Fitting a minibinder to a Sphingomonas GAF protein

A single histidine stood out in this binding site, set on a helix among glutamates and greasy side chains, with arginine-bearing loops nearby. It belonged to the target, a GAF domain-containing protein from Sphingomonas.

Target sequence: MSPSVETVRQRAVDRSGVLGGRGSGDLQRIVERAAKIFQTPLAAISIIDHQRQWFAAGVGLGGSETPRSVSFCAHAIHRPGEPLVVEDARQDPRFSNNPLVTSDPGVRFYAGVPLVDRMGYALGALCVVDMTPRERPENLIELTMLGHEAEGALRR

The starting binder, 64 residues in two helices: MEEEEEEEQLFRYLIRKAKFLAKEIIKKFKKKGGDKNDEKIKKIAEILYILILIYLFKQFLKES

The two are predicted to dock like this:
């Protein structure tokens, strides 16, 4: 019986060392830069670990993890190689009933780039988040480059 | 057989990333010019996509 896509993805998370703190100082610096460049109140490097979203680094976050079920990044990991952009979460069927949208903090805008291992399996995402809707940013290449930097930190 | 799925995942990732990067770069050209020469823009996009894909694949070879 062949392992599922999620099983193989989770193995990549397990061998990455990120849950043990690999790259943590560099990850925080990268997240802070993302928040500054995009001028968002929230930014994170999230890891999708089993049924949780665990934050390896963050700006403006209230805790260290959430259930996977409320994670925008859990959707981003399905298409490694391109960002997930949500201009207004209230208008997106994937997120319009999400507790983070309907209640506090009232997420509206999300842009996230999957972070991958050497084989292209997504570990999580680097994301910026706002409670005000925004048009798709013109500088998504910058977010992608920060994601590449984060991937490098995870390999060290 | 299991190795074929890993190679497929890597290929899919590289192709998707190259397409995204090419599209983002082309958007900046179109904003500057506004020219109606769509056929020329399509050719440039295809060339750019191929060049980015070759670059990304070479990066993968360096890491292996």
């Amino acid at each position: 019986m062949s392992p599922s896509v999620e099983t193989v993805r989770q193995r990549a998370v397990d061998r990455s060392g990120v849950l043990g703190g690999r790259g943590s100082g560099d990850l925080q610096r990268i997240v802070e830069r993302a928040a500054k460049i995009f001028q968002t109140p929230l930014a994170a490097i999230s890891i999708i670990d089993h049924q949780r979203q665990w934050f390896a680094a963050g700006v403006g976050l209230g805790g260290s993890e959430t259930p996977r079920s409320v994670s925008f990044c859990a959707h981003a990991i399905h298409r490694p190689g391109e960002p997930l952009v949500v201009e207004d979460a209230r208008q997106d069927p994937r997120f319009s009933n999400n507790p983070l949208v309907t209640s506090d903090p009232g997420v509206r805008f999300y842009a996230g780039v999957p972070l991958v291992d050497r084989m292209g399996y997504a570990l999580g995402a680097l994301c910026v988040v706002d409670m005000t809707p925004r048009e798709r940013p013109e500088n998504l290449i910058e977010l992608t480059m920060l994601g590449h930097e984060a991937e490098g930190a995870l390999r060290r | 057989m299991e190795e074929e799925e890993e190679e497929e995942q890597l290929f899919r990732y590289l192709i998707r990333k190259a397409k995204f990067l090419a599209k983002e770069i082309i958007k900046k050209f179109k904003k500057k010019g506004g020219d109606k020469n769509d056929e020329k823009i399509k050719k440039i996009a295809e060339i750019l996509y191929i060049l980015i894909l070759i670059y990304l694949f070479k990066q993968f070879l360096k890491e292996s």

Every structure and outcome here reflects a computer model's view of the interface, with nothing measured in a lab. A script made each variant from the best design so far, called the template. All replacements were in the binder.

The first variant was E5Y/R16I/E24R/E63D. E5 grazed target Y121, R16 lay along the target's R79–E82 loop, and E24 and E63 formed salt bridges with target R136 and R155. The set greatly weakened the predicted association, leaving no reliable pose. Placing an arginine opposite R136 may have contributed.

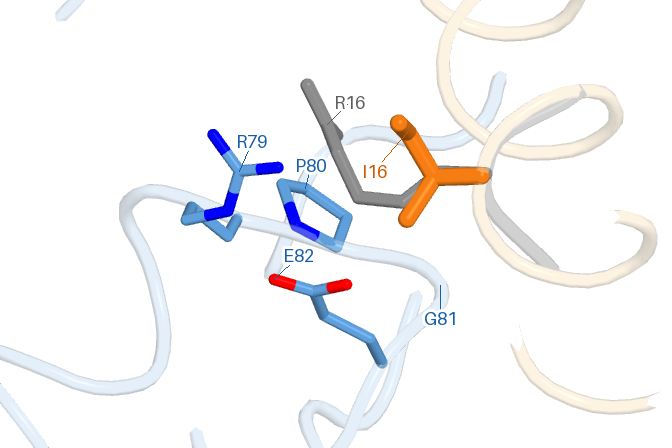
R16I overlaid on the template's pose near target R79–E82, with the old side chain gray, the new one orange and target residues blue. Here and below, any dashes link polar atoms that lie close in one sampled model; some don't hold up in repeat predictions, and the text doesn't count them.

In Q9R/K28R, the old Q9 rested on target G120 and Y121, hydrogen-bonding to the G120 backbone, while K28 hardly reached target E138. Binding was expected to be stronger, and this became the template. R9 hydrogen-bonded to Y121 instead, and R28 bonded to the E138 backbone and paired with target E142. Binder K17 also gained a hydrogen bond to the target's histidine, H148. Arginine's reach and multiple donors probably helped at one or both positions.

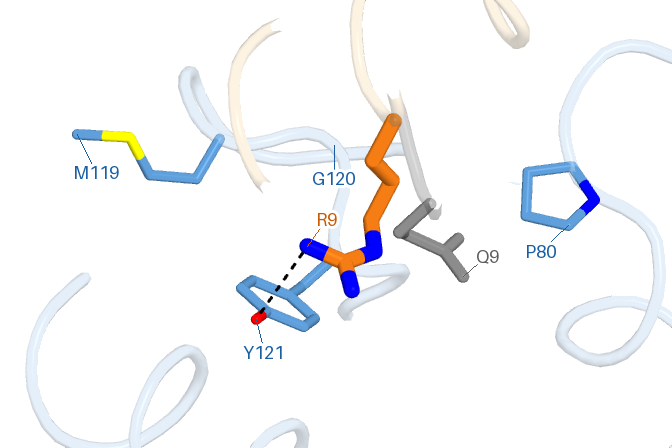
Q9R beside target M119, G120 and Y121.

R16Q/E24W changed an arginine that bonded to the target's P80 backbone and the glutamate paired with target R136. The complex was predicted to form far less readily, and no convincing pose emerged. Trading a salt bridge for a bulky ring was one plausible cause.

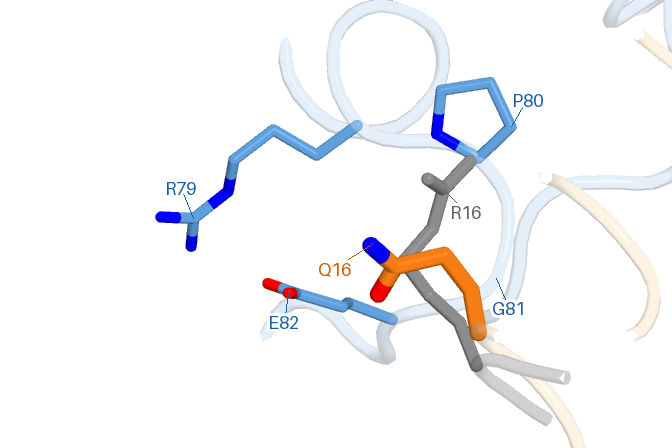
R16Q beside target R79–E82.

E6I/E24W/F60M/E63M altered E6, which touched target M119 and Y121, F60, which leaned on target R118 and R155, and the glutamates paired with R136 and R155. The prediction was a much poorer binder, with no dependable placement. Both target arginines had lost acidic partners, which may explain it.

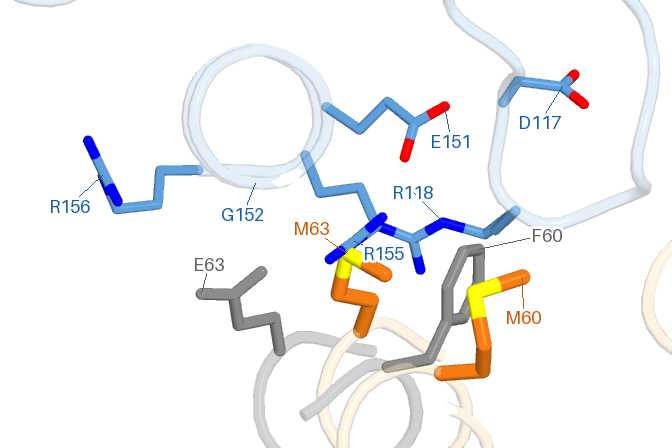
E63M and F60M overlaid on the template's pose near target R118 and R155.

Next came L10N/K17R/Y55F/E63D. On the target, L10 touched R118, K17 met T144, H148 and E151, Y55 brushed M145, and E63 paired with R155. The replacements weakened the modelled association. R17 kept the E151 salt bridge but lost the H148 hydrogen bond, N10 made only glancing contacts, and F55 and D63 made no steady ones. Binder L56 and F60 also lost their packing, suggesting that the second helix had loosened its hold.

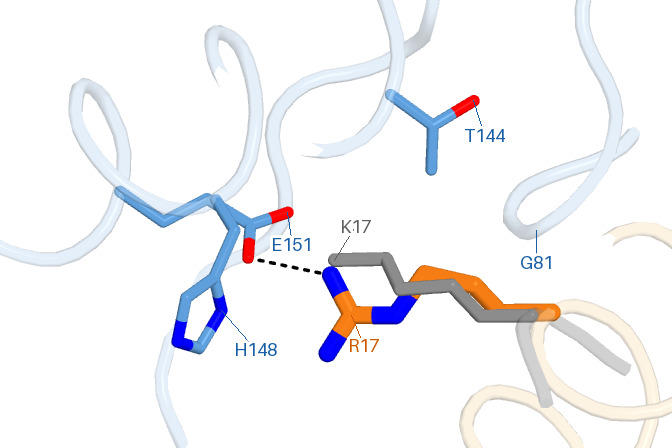
K17R among target T144, H148 and E151.

R9E/Y13D/R16I/L21N ran along the first helix. R9 met target Y121, Y13 lay against target P80, G81, V116 and E151, R16 bonded to P80, and L21 covered target I141, T144 and M145. Expected binding fell far below the template's, and the pose was uncertain. Small polar side chains probably could not replace the packing of Y13 and L21.

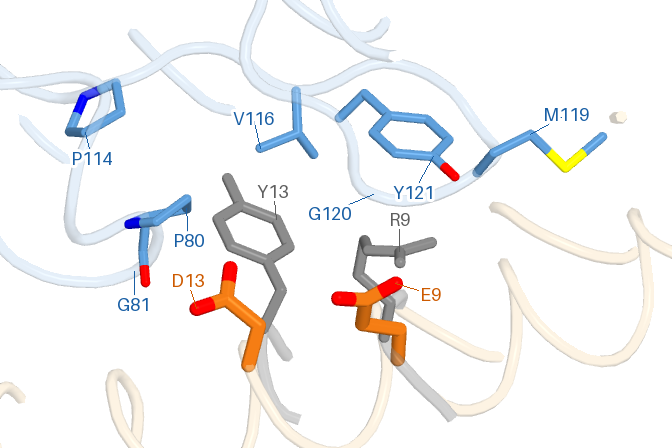
Y13D and R9E overlaid on the template's pose near target P80, V116 and Y121.

In K40E/S64Q, K40 had no lasting target contact and S64 skimmed target R118 and R155. The complex was predicted to form about as readily, so the template stayed. E40 remained free and Q64 only brushed R118, consistent with both positions being peripheral.

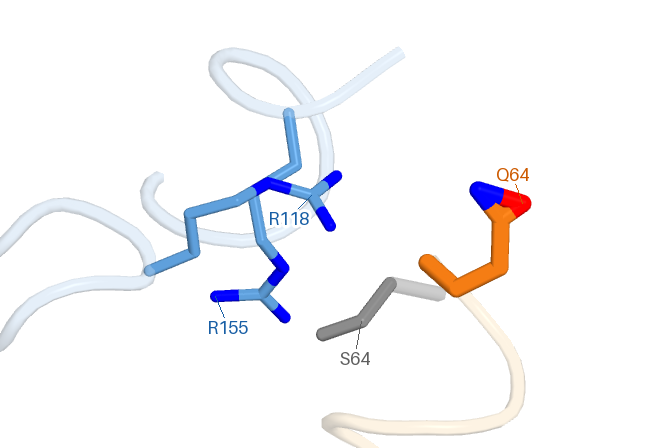
S64Q near target R118 and R155.

F20I/E63S replaced a ring resting on target P83 and L140, along with the acid paired with target R155. This was predicted to leave a far poorer binder, with no trustworthy pose. Isoleucine may have lacked the broad face that suits a proline, though the two replacements were not separated here.

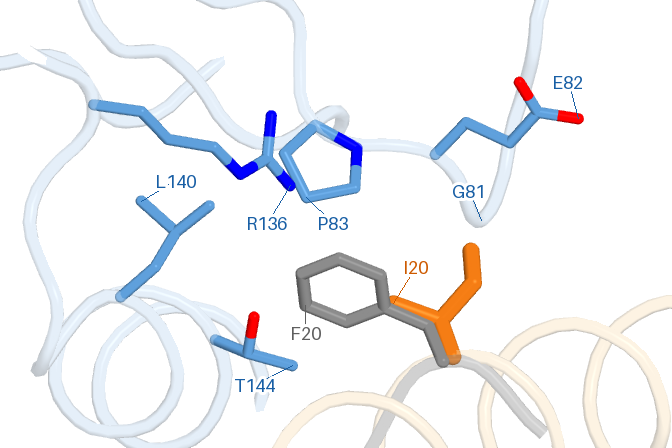
F20I beside target P83 and L140.

E6D/F20H/L21A/K31A involved E6 on target M119 and Y121, F20 on target P83 and L140, L21 on the target helix, and K31 paired with target E138. The computed association weakened sharply, and the binder could not be placed reliably. Loss of hydrophobic surface at positions 20 and 21 was a likely factor.

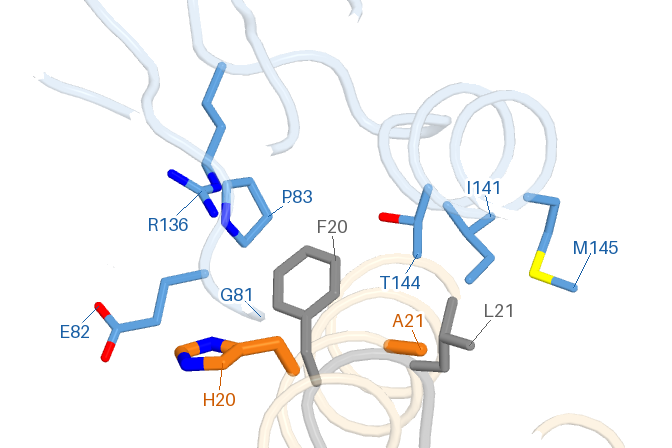
F20H and L21A near target P83, I141, T144 and M145.

R9M/K17F/E24F/K31D exchanged four charged residues whose target partners included Y121, E151, R136 and E138, respectively. Binding was expected to be much weaker, and no clear pose appeared. The new side chains could not preserve the salt bridges, and D31 may have repelled E138.

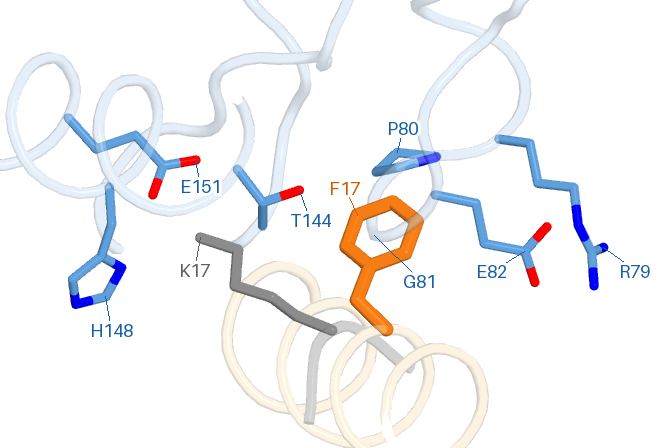
K17F overlaid on the template's pose near target T144, H148 and E151.

In L10M/F29I/L56F/L61E, L10 touched target R118 and L56 touched target H148, while F29 and L61 had no regular partner on the target. The complex was predicted to form more readily, and all four replacements were carried forward. F56 sat against H148, M10 lightly brushed target V116–G120 and R155, and I29 and E61 stayed clear. An aromatic ring may have suited the histidine, but the contacts did not clearly explain the gain.

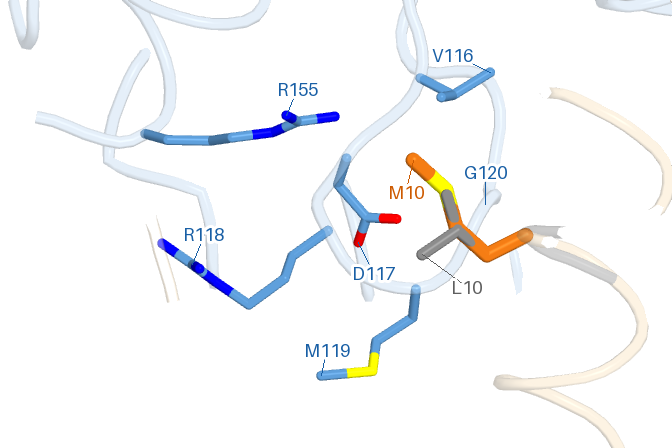
L10M beside target V116–G120 and R155.

F20M/L21Y changed the neighbours that covered target P83 and L140, and target I141 and T144. The model made this a much poorer binder. M20 kept only P83. Y21 added hydrogen bonds to the target backbone at T144 and M145, but binder K17 lost T144 and R28 lost its bond to the target's E138 backbone. The larger tyrosine may have nudged the helix out of position.

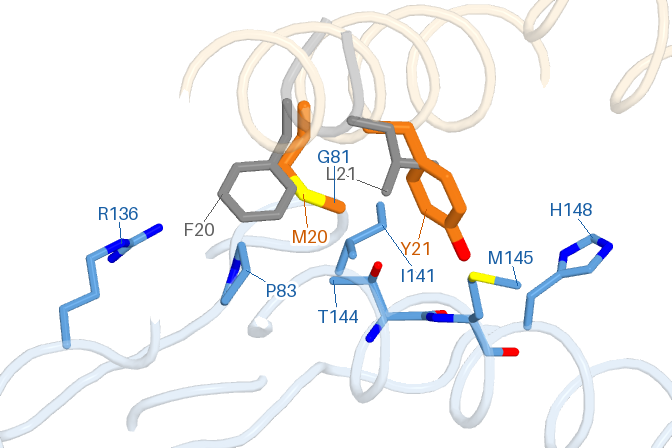
L21Y and F20M near target P83, I141, T144 and M145.

Then came E6N/I26A/F60W/E63S. E6 touched target M119, I26 had no stable contact, F60 grazed target R118, and E63 bonded to R118 through its own backbone while pairing with target R155. The set strengthened the predicted association and became the template. N6 kept M119, A26 stayed clear, and S63 retained the backbone bond without the salt bridge. W60 and R9 gained hydrogen bonds to the target backbone at R118 and M119. Tryptophan's ring NH, a donor that phenylalanine lacks, plausibly helped.

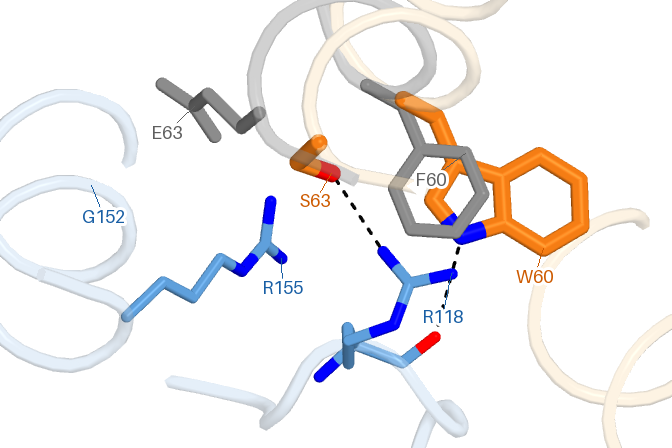
E63S and F60W beside target R118 and R155.

R9I/Y13F/L21E/K31R affected R9's hydrogen bonds to target M119 and Y121, Y13's to target E151, L21's packing against target I141 and T144, and K31's pairing with target E138. Expected binding was far weaker, with no credible pose. Removing donors and pressing a charge against I141 could both have hurt.

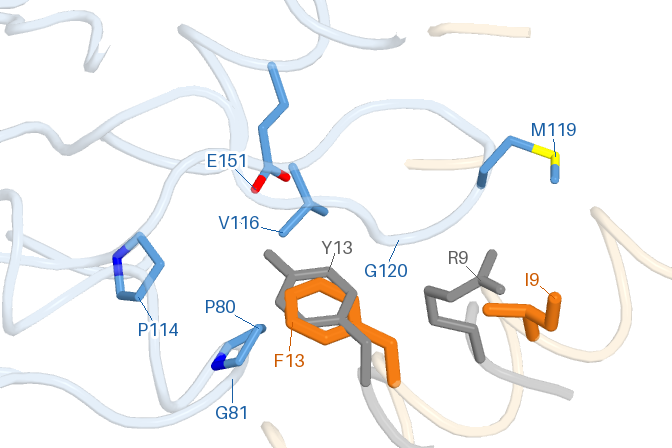
Y13F and R9I near target P80, V116, M119 and E151.

In M10Q/I44L, M10 by now nestled against target V116 and M119, while I44 had no persistent target contact. The complex was predicted to form much less readily, and its geometry was unresolved. A polar amide probably suited that greasy patch poorly, although an effect of I44L on the fold could not be excluded.

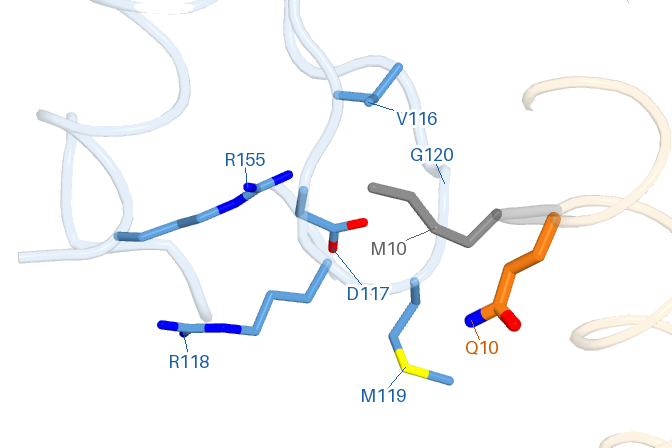
M10Q beside target V116 and M119.

Y55K/F57L replaced a tyrosine that skimmed target H148 and a phenylalanine with no steady target contact. Predicted binding was essentially unchanged, and the template was kept. Neither new residue engaged the target, which may explain the tolerance, and a new hydrogen bond from binder Q59 to H148 brought no evident gain.

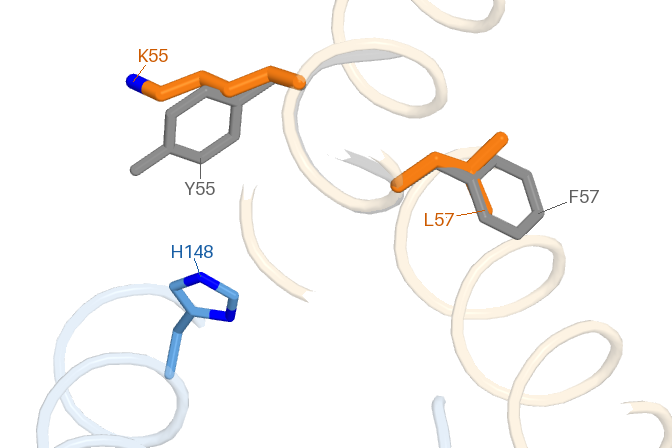
Y55K and F57L with target H148.

In E2T/F57I/K58Q/W60Y, only W60 had a steady contact, its hydrogen bond to the target's R118 backbone. The set left the modelled association about the same and was not adopted. Y60 merely grazed R118 and the others stayed clear, suggesting that the tryptophan's bond was not essential.

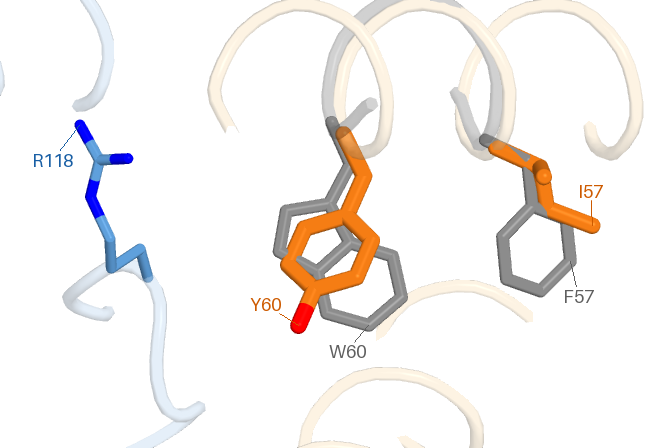
W60Y and F57I with target R118.

The best design combined Q9R/K28R, L10M/F29I/L56F/L61E and E6N/I26A/F60W/E63S. It had a confidently modelled interface and was predicted to bind far better than the starting design.

Final sequence: MEEEENEERMFRYLIRKAKFLAKEIAKRIKKKGGDKNDEKIKKIAEILYILILIYFFKQWEKSS

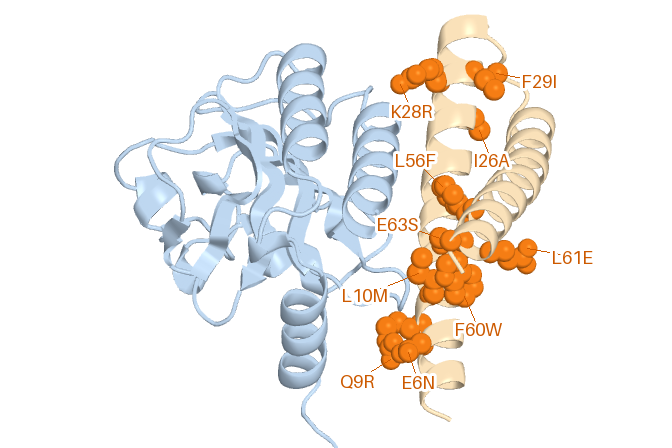
The final complex, with the target pale blue, the binder pale orange and side chains that differ from the start as orange spheres.

The predictions favored a binder whose first helix carried the interface, with hydrophobic packing along its middle. That meant methionine or leucine at position 10 by the target's V116–M119 stretch, Y13 between target P80 and E151, F20 on target P83 and L140, and L21 on target I141 and T144. Around these they favored charged side chains with matching target partners: R9 for M119 and Y121, K17 for H148 and E151, E24 for R136, R28 for E142 and K31 for E138, plus R16 for the P80 backbone.

The second helix was more forgiving. F56 covered target H148, position 60 accepted tryptophan or tyrosine, and the salt bridge from position 63 was dispensable. The predictions disfavored sets that put polar residues at 10 or 21, resized L21, removed the F20 ring, or stripped or reversed the first helix's paired charges. Because every variant carried several replacements, each of these preferences remained an inference.